# Editing a minibinder against an Rrf2 family regulator

The target was an Rrf2 family transcriptional regulator from an unclassified Hyphomonas.

Target sequence: MRLTSFTDYGLRMLMRMAAAPDCSLSTAQLSEEFGLSRNHLAKIMQRLVEAGVVTTRRGAGGGARLVTAPQNLKLGDLVEILEDGQALVECFANGGGSCSIIRHCRLRTRLQSAGDAFLADLNQSTLADISLASTKI

Starting binder sequence: SLRAARRLLRKFRRLLRRARRLYRKSGDPKTLKLLRRIRRIYRRYRRWVKRREAEGDEETEKHRVEFAQFKYKYNLARLRNKRRLRKYRLSQQ

Modelled complex:
Amino acid sequence: MRLTSFTDYGLRMLMRMAAAPDCSLSTAQLSEEFGLSRNHLAKIMQRLVEAGVVTTRRGAGGGARLVTAPQNLKLGDLVEILEDGQALVECFANGGGSCSIIRHCRLRTRLQSAGDAFLADLNQSTLADISLASTKI
Amino acid sequence: SLRAARRLLRKFRRLLRRARRLYRKSGDPKTLKLLRRIRRIYRRYRRWVKRREAEGDEETEKHRVEFAQFKYKYNLARLRNKRRLRKYRLSQQ
């Protein structure tokens, strides 16, 4: 089971925002810090804005910040949002096109349950728990 | 600005329609609760926009934050329903 690079970078961006939840972070700053093209960053940011996780402001002094406090953002929910509800395993990726015995595919059922358990396990942690803030302790 | 406030009102209206559609598909009590909360906030915001067309933008920003928070809850409900439907379809095969 493997998260996409989109999700990996999306989580890193969220952890960075969680480190300074009261500050708006510019898209240029995030692009530079993560070494992402502005187009790639924009796609990730669009997913987060459309999901209601992040808000952005236009203009000078604008940027991105979390809508909800990091301690109220469960990790598994964030992963599911970043994956856009896609199946976590390839067997589901195209409605079962790679599995020729679809009618009796017990493997797909087992993998669906494992994916649900994976998200449930991640939901035992919040974004605050994995924040990049180094000022605590 | 009033232009931004009207744009947000249109976004609220679209979210309400999507939430209503989701409830019709699922019948889930949690989705019904979400739908009722979105409807209540939408109606309150609509009245506020009509009454405050010349007022400053502070209340608009509060509603923008509220909209984002409800959008988050709606998207979680949508994705959970998508998973439930996938599981159901697998059990029918």
């Amino acid at each position: 089971m493997r998260l996409t690079s989109f999700t990996d970078y999306g989580l890193r961006m969220l952890m960075r925002m969680a480190a300074a939840p009261d500050c708006s972070l510019s898209t240029a700053q995030l692009s530079e810090e993560f070494g992402l093209s502005r187009n790639h960053l924009a796609k990730i940011m669009q997913r987060l804005v459309e999901a209601g996780v992040v808000t952005t402001r236009r203009g000078a002094g604008g940027g991105a910040r979390l809508v909800t406090a990091p301690q109220n953002l469960k990790l598994g929910d964030l992963v599911e949002i970043l994956e856009d509800g896609q199946a976590l395993v390839e067997c589901f990726a195209n409605g079962g096109g790679s599995c020729s015995i679809i009618r009796h595919c017990r493997l797909r059922t087992r993998l669906q349950s494992a994916g649900d358990a994976f998200l449930a396990d991640l939901n035992q942690s919040t974004l605050a728990d994995i924040s990049l803030a180094s000022t605590k302790i | 600005s009033l232009r931004a406030a009207r744009r947000l009102l249109r976004k609220f209206r679209r979210l309400l329609r999507r939430a209503r559609r989701l409830y019709r598909k699922s019948g889930d009590p949690k989705t019904l609760k979400l739908l009722r909360r979105i409807r209540r906030i939408y109606r309150r915001y609509r009245r506020w926009v009509k009454r405050r067309e010349a007022e400053g933008d502070e209340e608009t920003e509060k509603h923008r934050v509220e909209f984002a928070q409800f959008k988050y809850k709606y998207n979680l409900a949508r994705l959970r329903n998508k998973r439930r439907l996938r599981k159901y379809r697998l059990s029918q095969q």

All structures and outcomes here were computed rather than measured, with each effect judged by comparing predicted interfaces.

## Mutant 1

L76H/L79R changed two leucines on the binder's third helix. Leu76 had packed against target Asp77 and Ile81, and Leu79 against Glu80 and Ile81. The modelled interface deteriorated, and the starting binder remained the working design. No reliable pose emerged, perhaps because polar side chains covered Ile81 poorly.

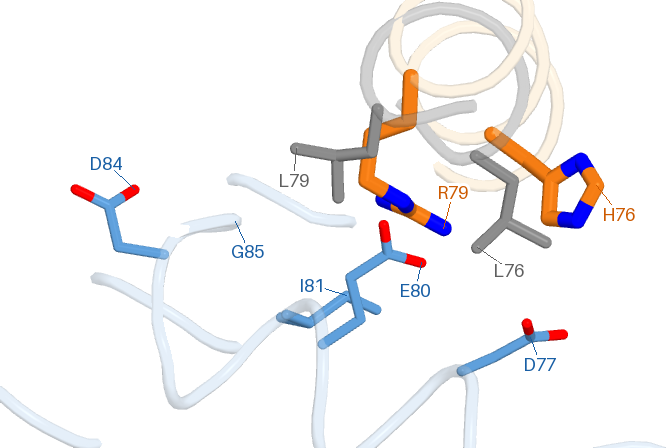
L76H and L79R near target Asp77, Glu80 and Ile81, with old side chains gray, new ones orange and target residues blue. Here and below, any dashes link polar atoms that lie close in one sampled model; only those that persist from model to model count as bonds in the text.

## Mutant 2

H63F/V65I/K71M/L79I edited the same helix. His63 had no steady contact, Val65 grazed target Val67, Lys71 hydrogen-bonded to the target's Val49 backbone, and Leu79 lay on Glu80 and Ile81. The interface improved in the model, making this the working design.

Ile79 preserved the leucine's contacts, Ile65 reached target Thr55, Met71 lost the hydrogen bond, and Phe63 stayed unengaged. Binder Arg78 gained a salt bridge to target Asp84. The added contacts may have outweighed the losses.

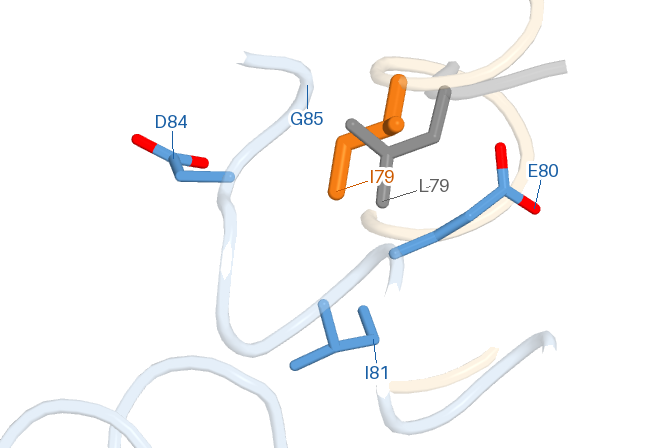
L79I beside target Glu80, Ile81 and Asp84.

## Mutant 3

R64A/I65V shortened Arg64, which brushed target Thr55, and Ile65, which packed on it. The pair was predicted to destabilize the complex and was dropped. Neither replacement reached Thr55, a possible cost that a new salt bridge from binder Glu61 to target Arg57 apparently did not offset.

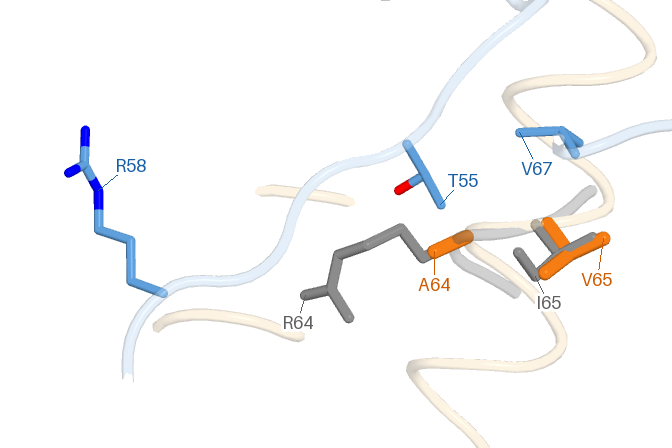
R64A and I65V near target Thr55, Arg58 and Val67.

## Mutant 4

A4L/N75A changed Ala4, on the first helix without target contact, and Asn75, which lightly touched target Glu50, Ala51 and Ile81. The modelled interface deteriorated sharply, with no dependable pose. Asn75 had hydrogen-bonded to the Glu50 backbone in the starting complex, so its amide may have mattered.

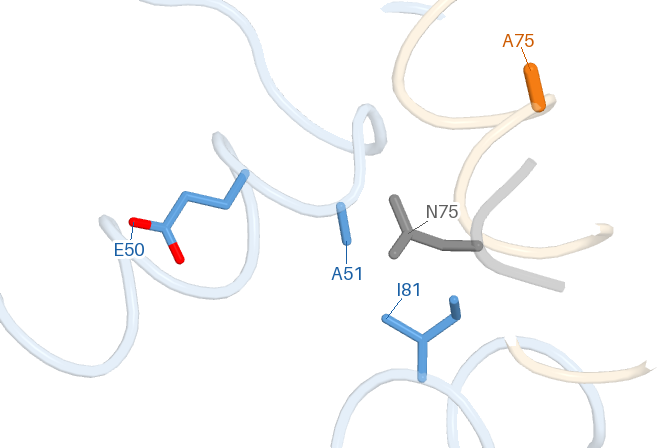
N75A laid onto the earlier pose, near target Glu50, Ala51 and Ile81.

## Mutant 5

N75I/K87Y replaced the same asparagine along with Lys87, which formed a salt bridge to target Asp116. A large destabilization was predicted, and the binder could not be placed confidently. Either edit could have been responsible, though isoleucine, like alanine, lacked the asparagine's side-chain hydrogen bonding.

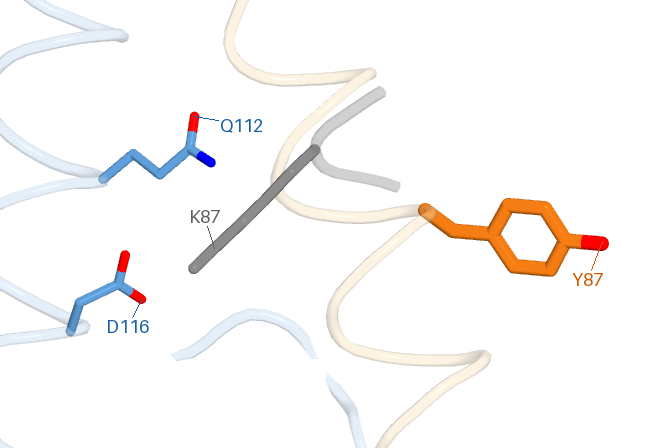
K87Y laid onto the earlier pose, near target Gln112 and Asp116.

## Mutant 6

N75V/L76I/R83H/Q93E altered Asn75, Leu76 on target Ile81, Arg83 with its salt bridges to target Glu80 and Asp116, and terminal Gln93, which skimmed target Arg103 and Arg108. The modelled interface deteriorated badly, leaving the pose uncertain. Histidine, shorter and mostly neutral, was probably a poor partner for those acids, although the accompanying edits obscured its share.

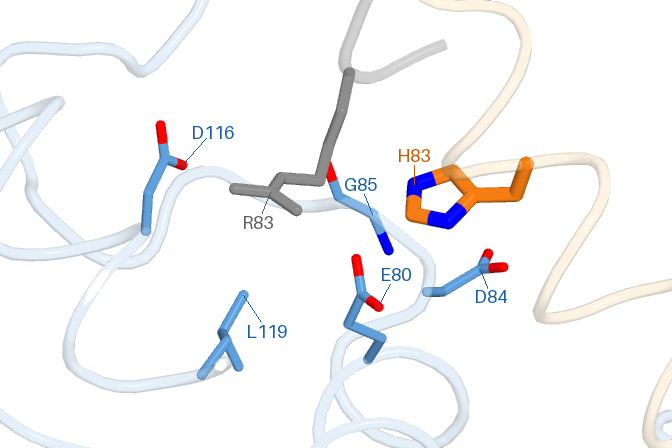
R83H laid onto the earlier pose, near target Glu80, Asp84 and Asp116.

## Mutant 7

Y72R/K87L replaced Lys87 and Tyr72. The tyrosine had packed on target Gly52, Val53 and Leu73, with a backbone-to-backbone hydrogen bond to Ala51. These edits were predicted to destabilize the complex. No trustworthy pose was found, plausibly because arginine brought a charge into a nonpolar patch.

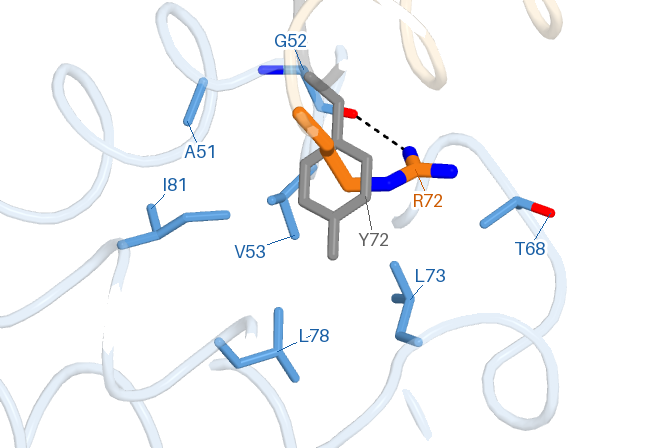
Y72R among target Ala51, Gly52, Val53 and Leu73.

## Mutant 8

A54G/K87A changed a binder loop alanine without target contact and the lysine paired with target Asp116. The modelled interface improved, and this became the working design.

Ala87 only grazed target Gln112, so the lysine's salt bridge appeared dispensable. Binder Glu61 paired with target Arg57, while Ile65 left Thr55. That new pairing had also appeared in mutant 3, so the contacts did not clearly explain the gain.

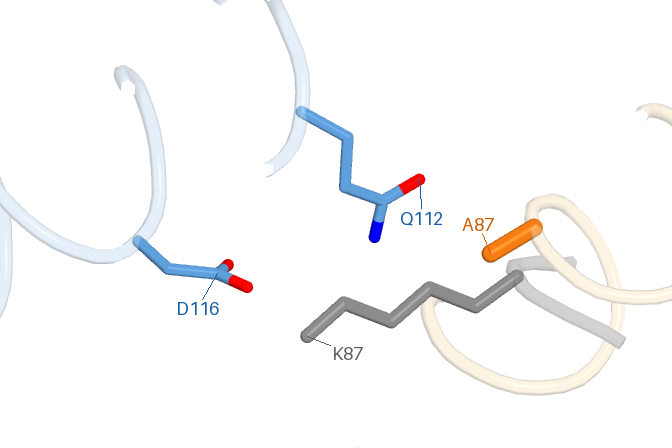
K87A near target Gln112 and Asp116.

## Mutant 9

K33R/K82E edited Lys33, on the second helix without target contact, and Lys82, which just touched target Asp84 and Gly85. Predicted to stabilize the complex, both edits were carried forward. Binder Arg80 gained packing against target Glu80, but Glu82 sat near the like charge of Asp84, leaving the benefit hard to explain.

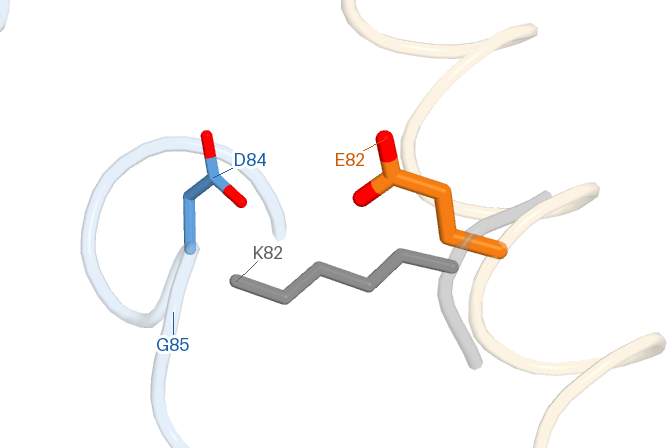
K82E beside target Asp84 and Gly85.

## Mutant 10

E61D/A68K/R80E/Q93E changed Glu61, paired with target Arg57; Ala68, resting on target Val67; Arg80, paired with target Asp77 and Glu80; and the now unengaged Gln93. The modelled interface deteriorated.

Lys68 hydrogen-bonded to the target's Val49 backbone, and Glu93 brushed Arg103 and Arg108, but binder positions 61 and 80 lost their salt bridges. Aspartate was probably too short, and glutamate unsuited to an acidic surface.

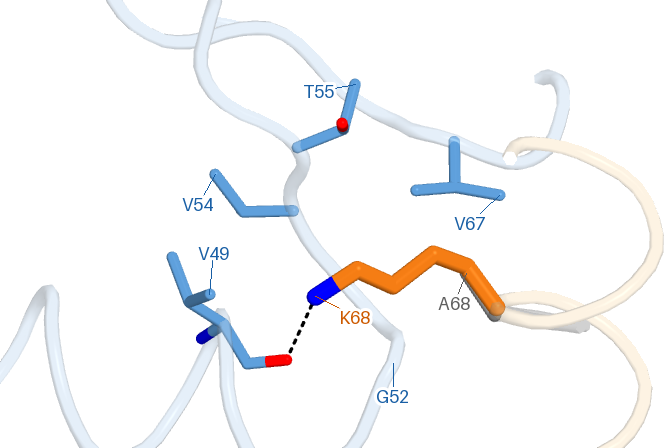
A68K near target Val49, Gly52 and Val67.

## Mutant 11

E61F/L90V replaced the partner of target Arg57 and a leucine packed against target Arg108. The predicted destabilization was large. Neither new residue held a contact, the pose shifted, and binder Tyr72 lost its packing on target Leu78. Loosening both ends of the helix may have let it move.

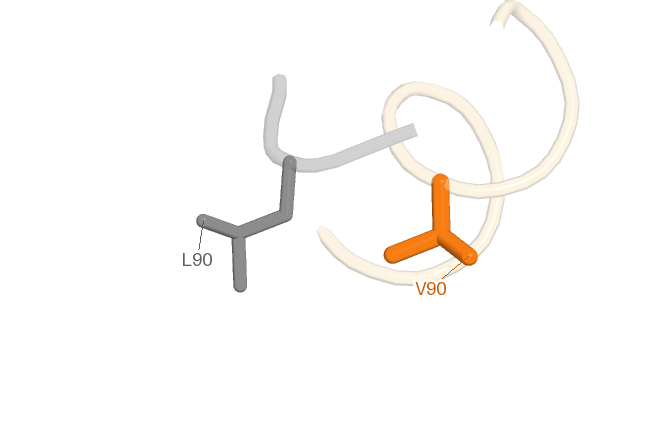
L90V with the old binder laid onto the new pose and no target residue close enough to draw.

## Mutant 12

A68D/R83Q changed the alanine on target Val67 and the arginine paired with target Glu80. In the model, the interface deteriorated substantially. Asp68 still packed on Val67, but placed a charge against a nonpolar side chain, while Gln83 only brushed Glu80. Both changes plausibly contributed.

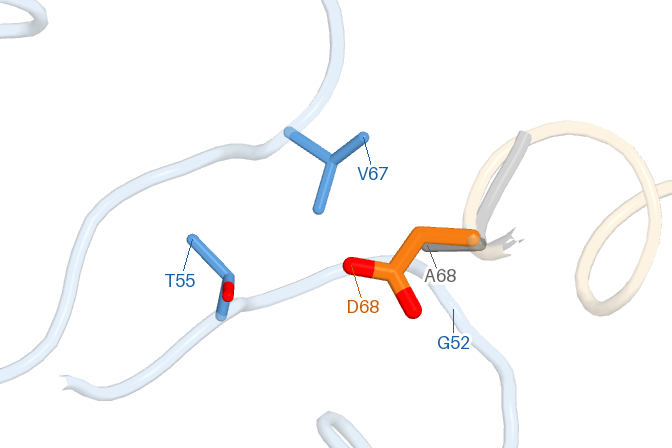
A68D near target Gly52, Thr55 and Val67.

## Mutant 13

Q69E/Y72V edited Gln69, packed on target Val67, and Tyr72, which by now also reached target Leu78 and Ile81. The complex was predicted to be less stable. Glu69 left Val67, and Val72 kept the backbone hydrogen bond but packed only on target Gly52. Valine seemed too small to fill the site.

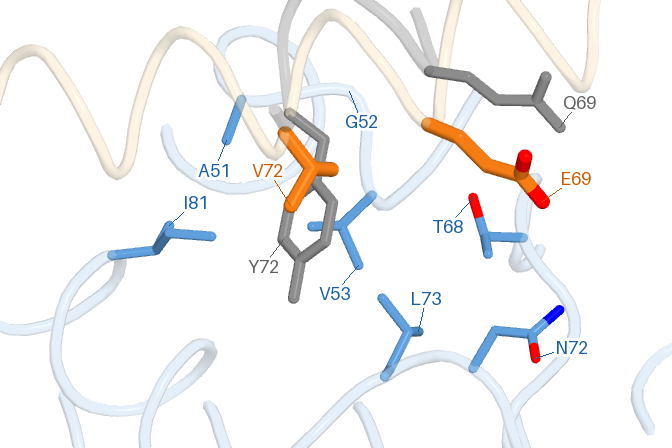
Q69E and Y72V near target Gly52, Val53, Thr68 and Leu73.

## Mutant 14

A68N/L76E replaced the residues covering target Val67 and Ile81, respectively. The modelled interface deteriorated severely, and no convincing pose remained. Both nonpolar contacts had been handed to polar groups, and binder Glu76 may also have been repelled by target Asp77.

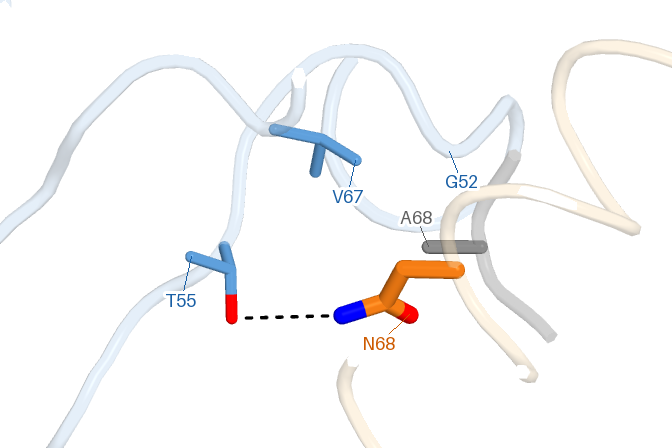
A68N near target Gly52, Thr55 and Val67.

## Mutant 15

Y72F/I79P removed the hydroxyl of Tyr72 in its nonpolar site and replaced Ile79, which packed on target Ile81 and Asp84. Strong destabilization was predicted, with the binder's placement unresolved. Proline likely disrupted the helix, so this mutant revealed little about the hydroxyl.

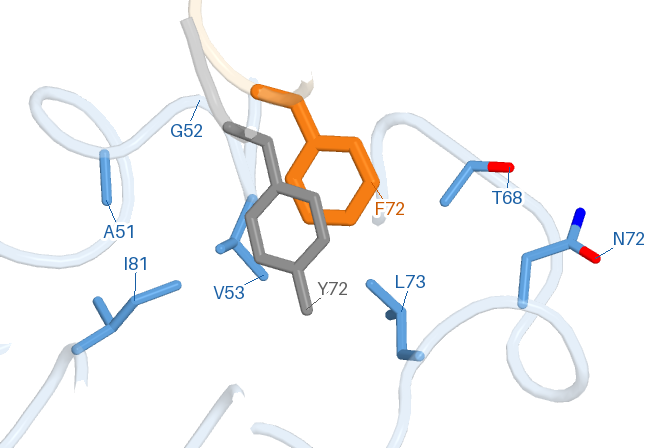
Y72F among target Gly52, Val53, Leu73 and Ile81.

## Mutant 16

E61F/A68P/L76M/R86I changed Glu61, Ala68 and Leu76, the partners of target Arg57, Val67 and Ile81, plus Arg86, which grazed target Ala87. The modelled interface deteriorated greatly.

Pro68 and Met76 retained their predecessors' contacts, and Ile86 brushed target Gln112. The lost salt bridge at position 61 and proline's strain on the helix were plausible causes.

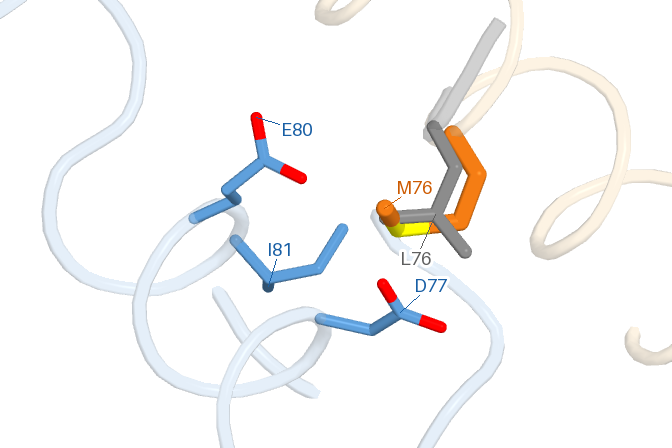
L76M beside target Asp77, Glu80 and Ile81.

## Mutant 17

Y72L/R78V replaced the tyrosine and the arginine paired with target Asp84. These edits were predicted to destabilize the complex considerably. Leu72 kept the backbone hydrogen bond but packed only on target Ile81, and Val78 made no steady contact. Arg14 and Arg18 on the binder's first helix paired with target Glu50 and Asp84, evidently without making up for the losses.

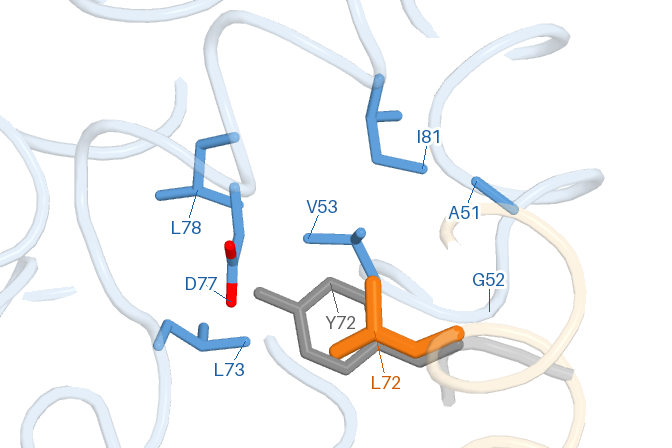
Y72L near target Ala51, Val53, Leu73 and Ile81.

## Mutant 18

L15A/T60L changed residues on the first and third helices, neither in steady contact with the target. The modelled interface improved, and this became the working design. The replacements stayed out of contact too, but binder Glu61 added a salt bridge to target Arg65. The effect was presumably indirect, perhaps through helix positioning.

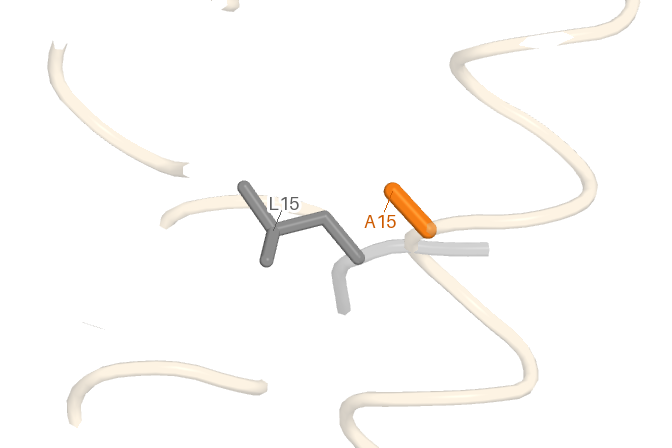
L15A, with no target residue close enough to draw.

## Mutant 19

R78Y/R83L replaced the arginines paired with target Asp84 and Glu80, respectively. A marked deterioration of the modelled interface followed. Tyr78 found no steady partner, Leu83 merely skimmed Glu80, and binder Glu61 lost target Arg57. Neutral side chains apparently could not substitute for positive charge along this acidic stretch.

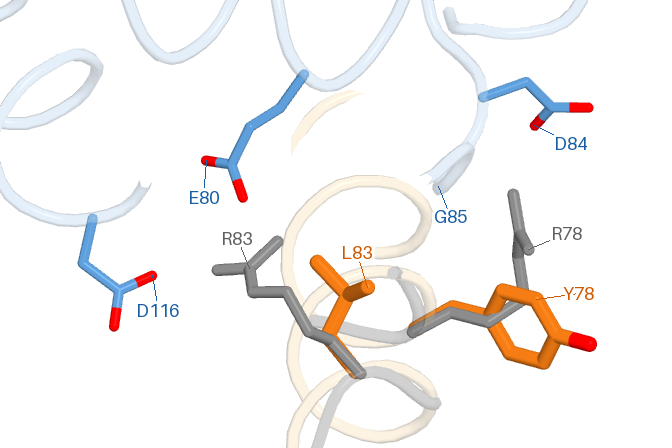
R78Y and R83L near target Glu80, Asp84 and Asp116.

## The final design

Mutant 18 was the best overall, with a confidently predicted interface much improved over the start. It carried L15A/K33R/A54G/T60L/H63F/V65I/K71M/L79I/K82E/K87A.

Final binder sequence: SLRAARRLLRKFRRALRRARRLYRKSGDPKTLRLLRRIRRIYRRYRRWVKRREGEGDEELEKFRIEFAQFMYKYNLARIRNERRLRAYRLSQQ

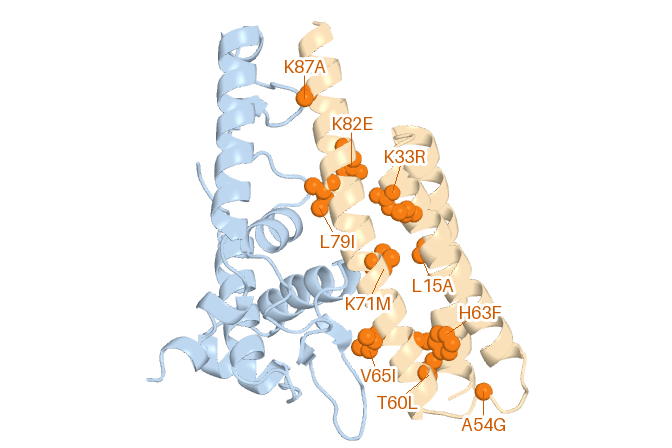
The final complex, with the target pale blue, the binder pale orange and side chains that differ from the start as orange spheres.

## What the target wants

The predictions favored an intact helix with a nonpolar center and charged flanks. Every mutant combined edits, so individual preferences remained inferences.

At the center, they favored tyrosine at binder position 72, spanning target Gly52, Val53, Leu73, Leu78 and Ile81. Leu76 and an aliphatic residue at 79 covered target Ile81, while a small Ala68 fitted against Val67. Asn75 appeared worth keeping despite its light contacts.

On the flanks, they favored binder Arg78, Arg80 and Arg83 facing target Asp77, Glu80 and Asp84, and binder Glu61 facing target Arg57 and Arg65. Leu90 supported the far end against target Arg108, whereas position 87 needed no charge.

The models argued against prolines in this helix, polar replacements at 68, 76 or 79, smaller side chains at 72, and neutralizing or reversing the flanking salt bridges.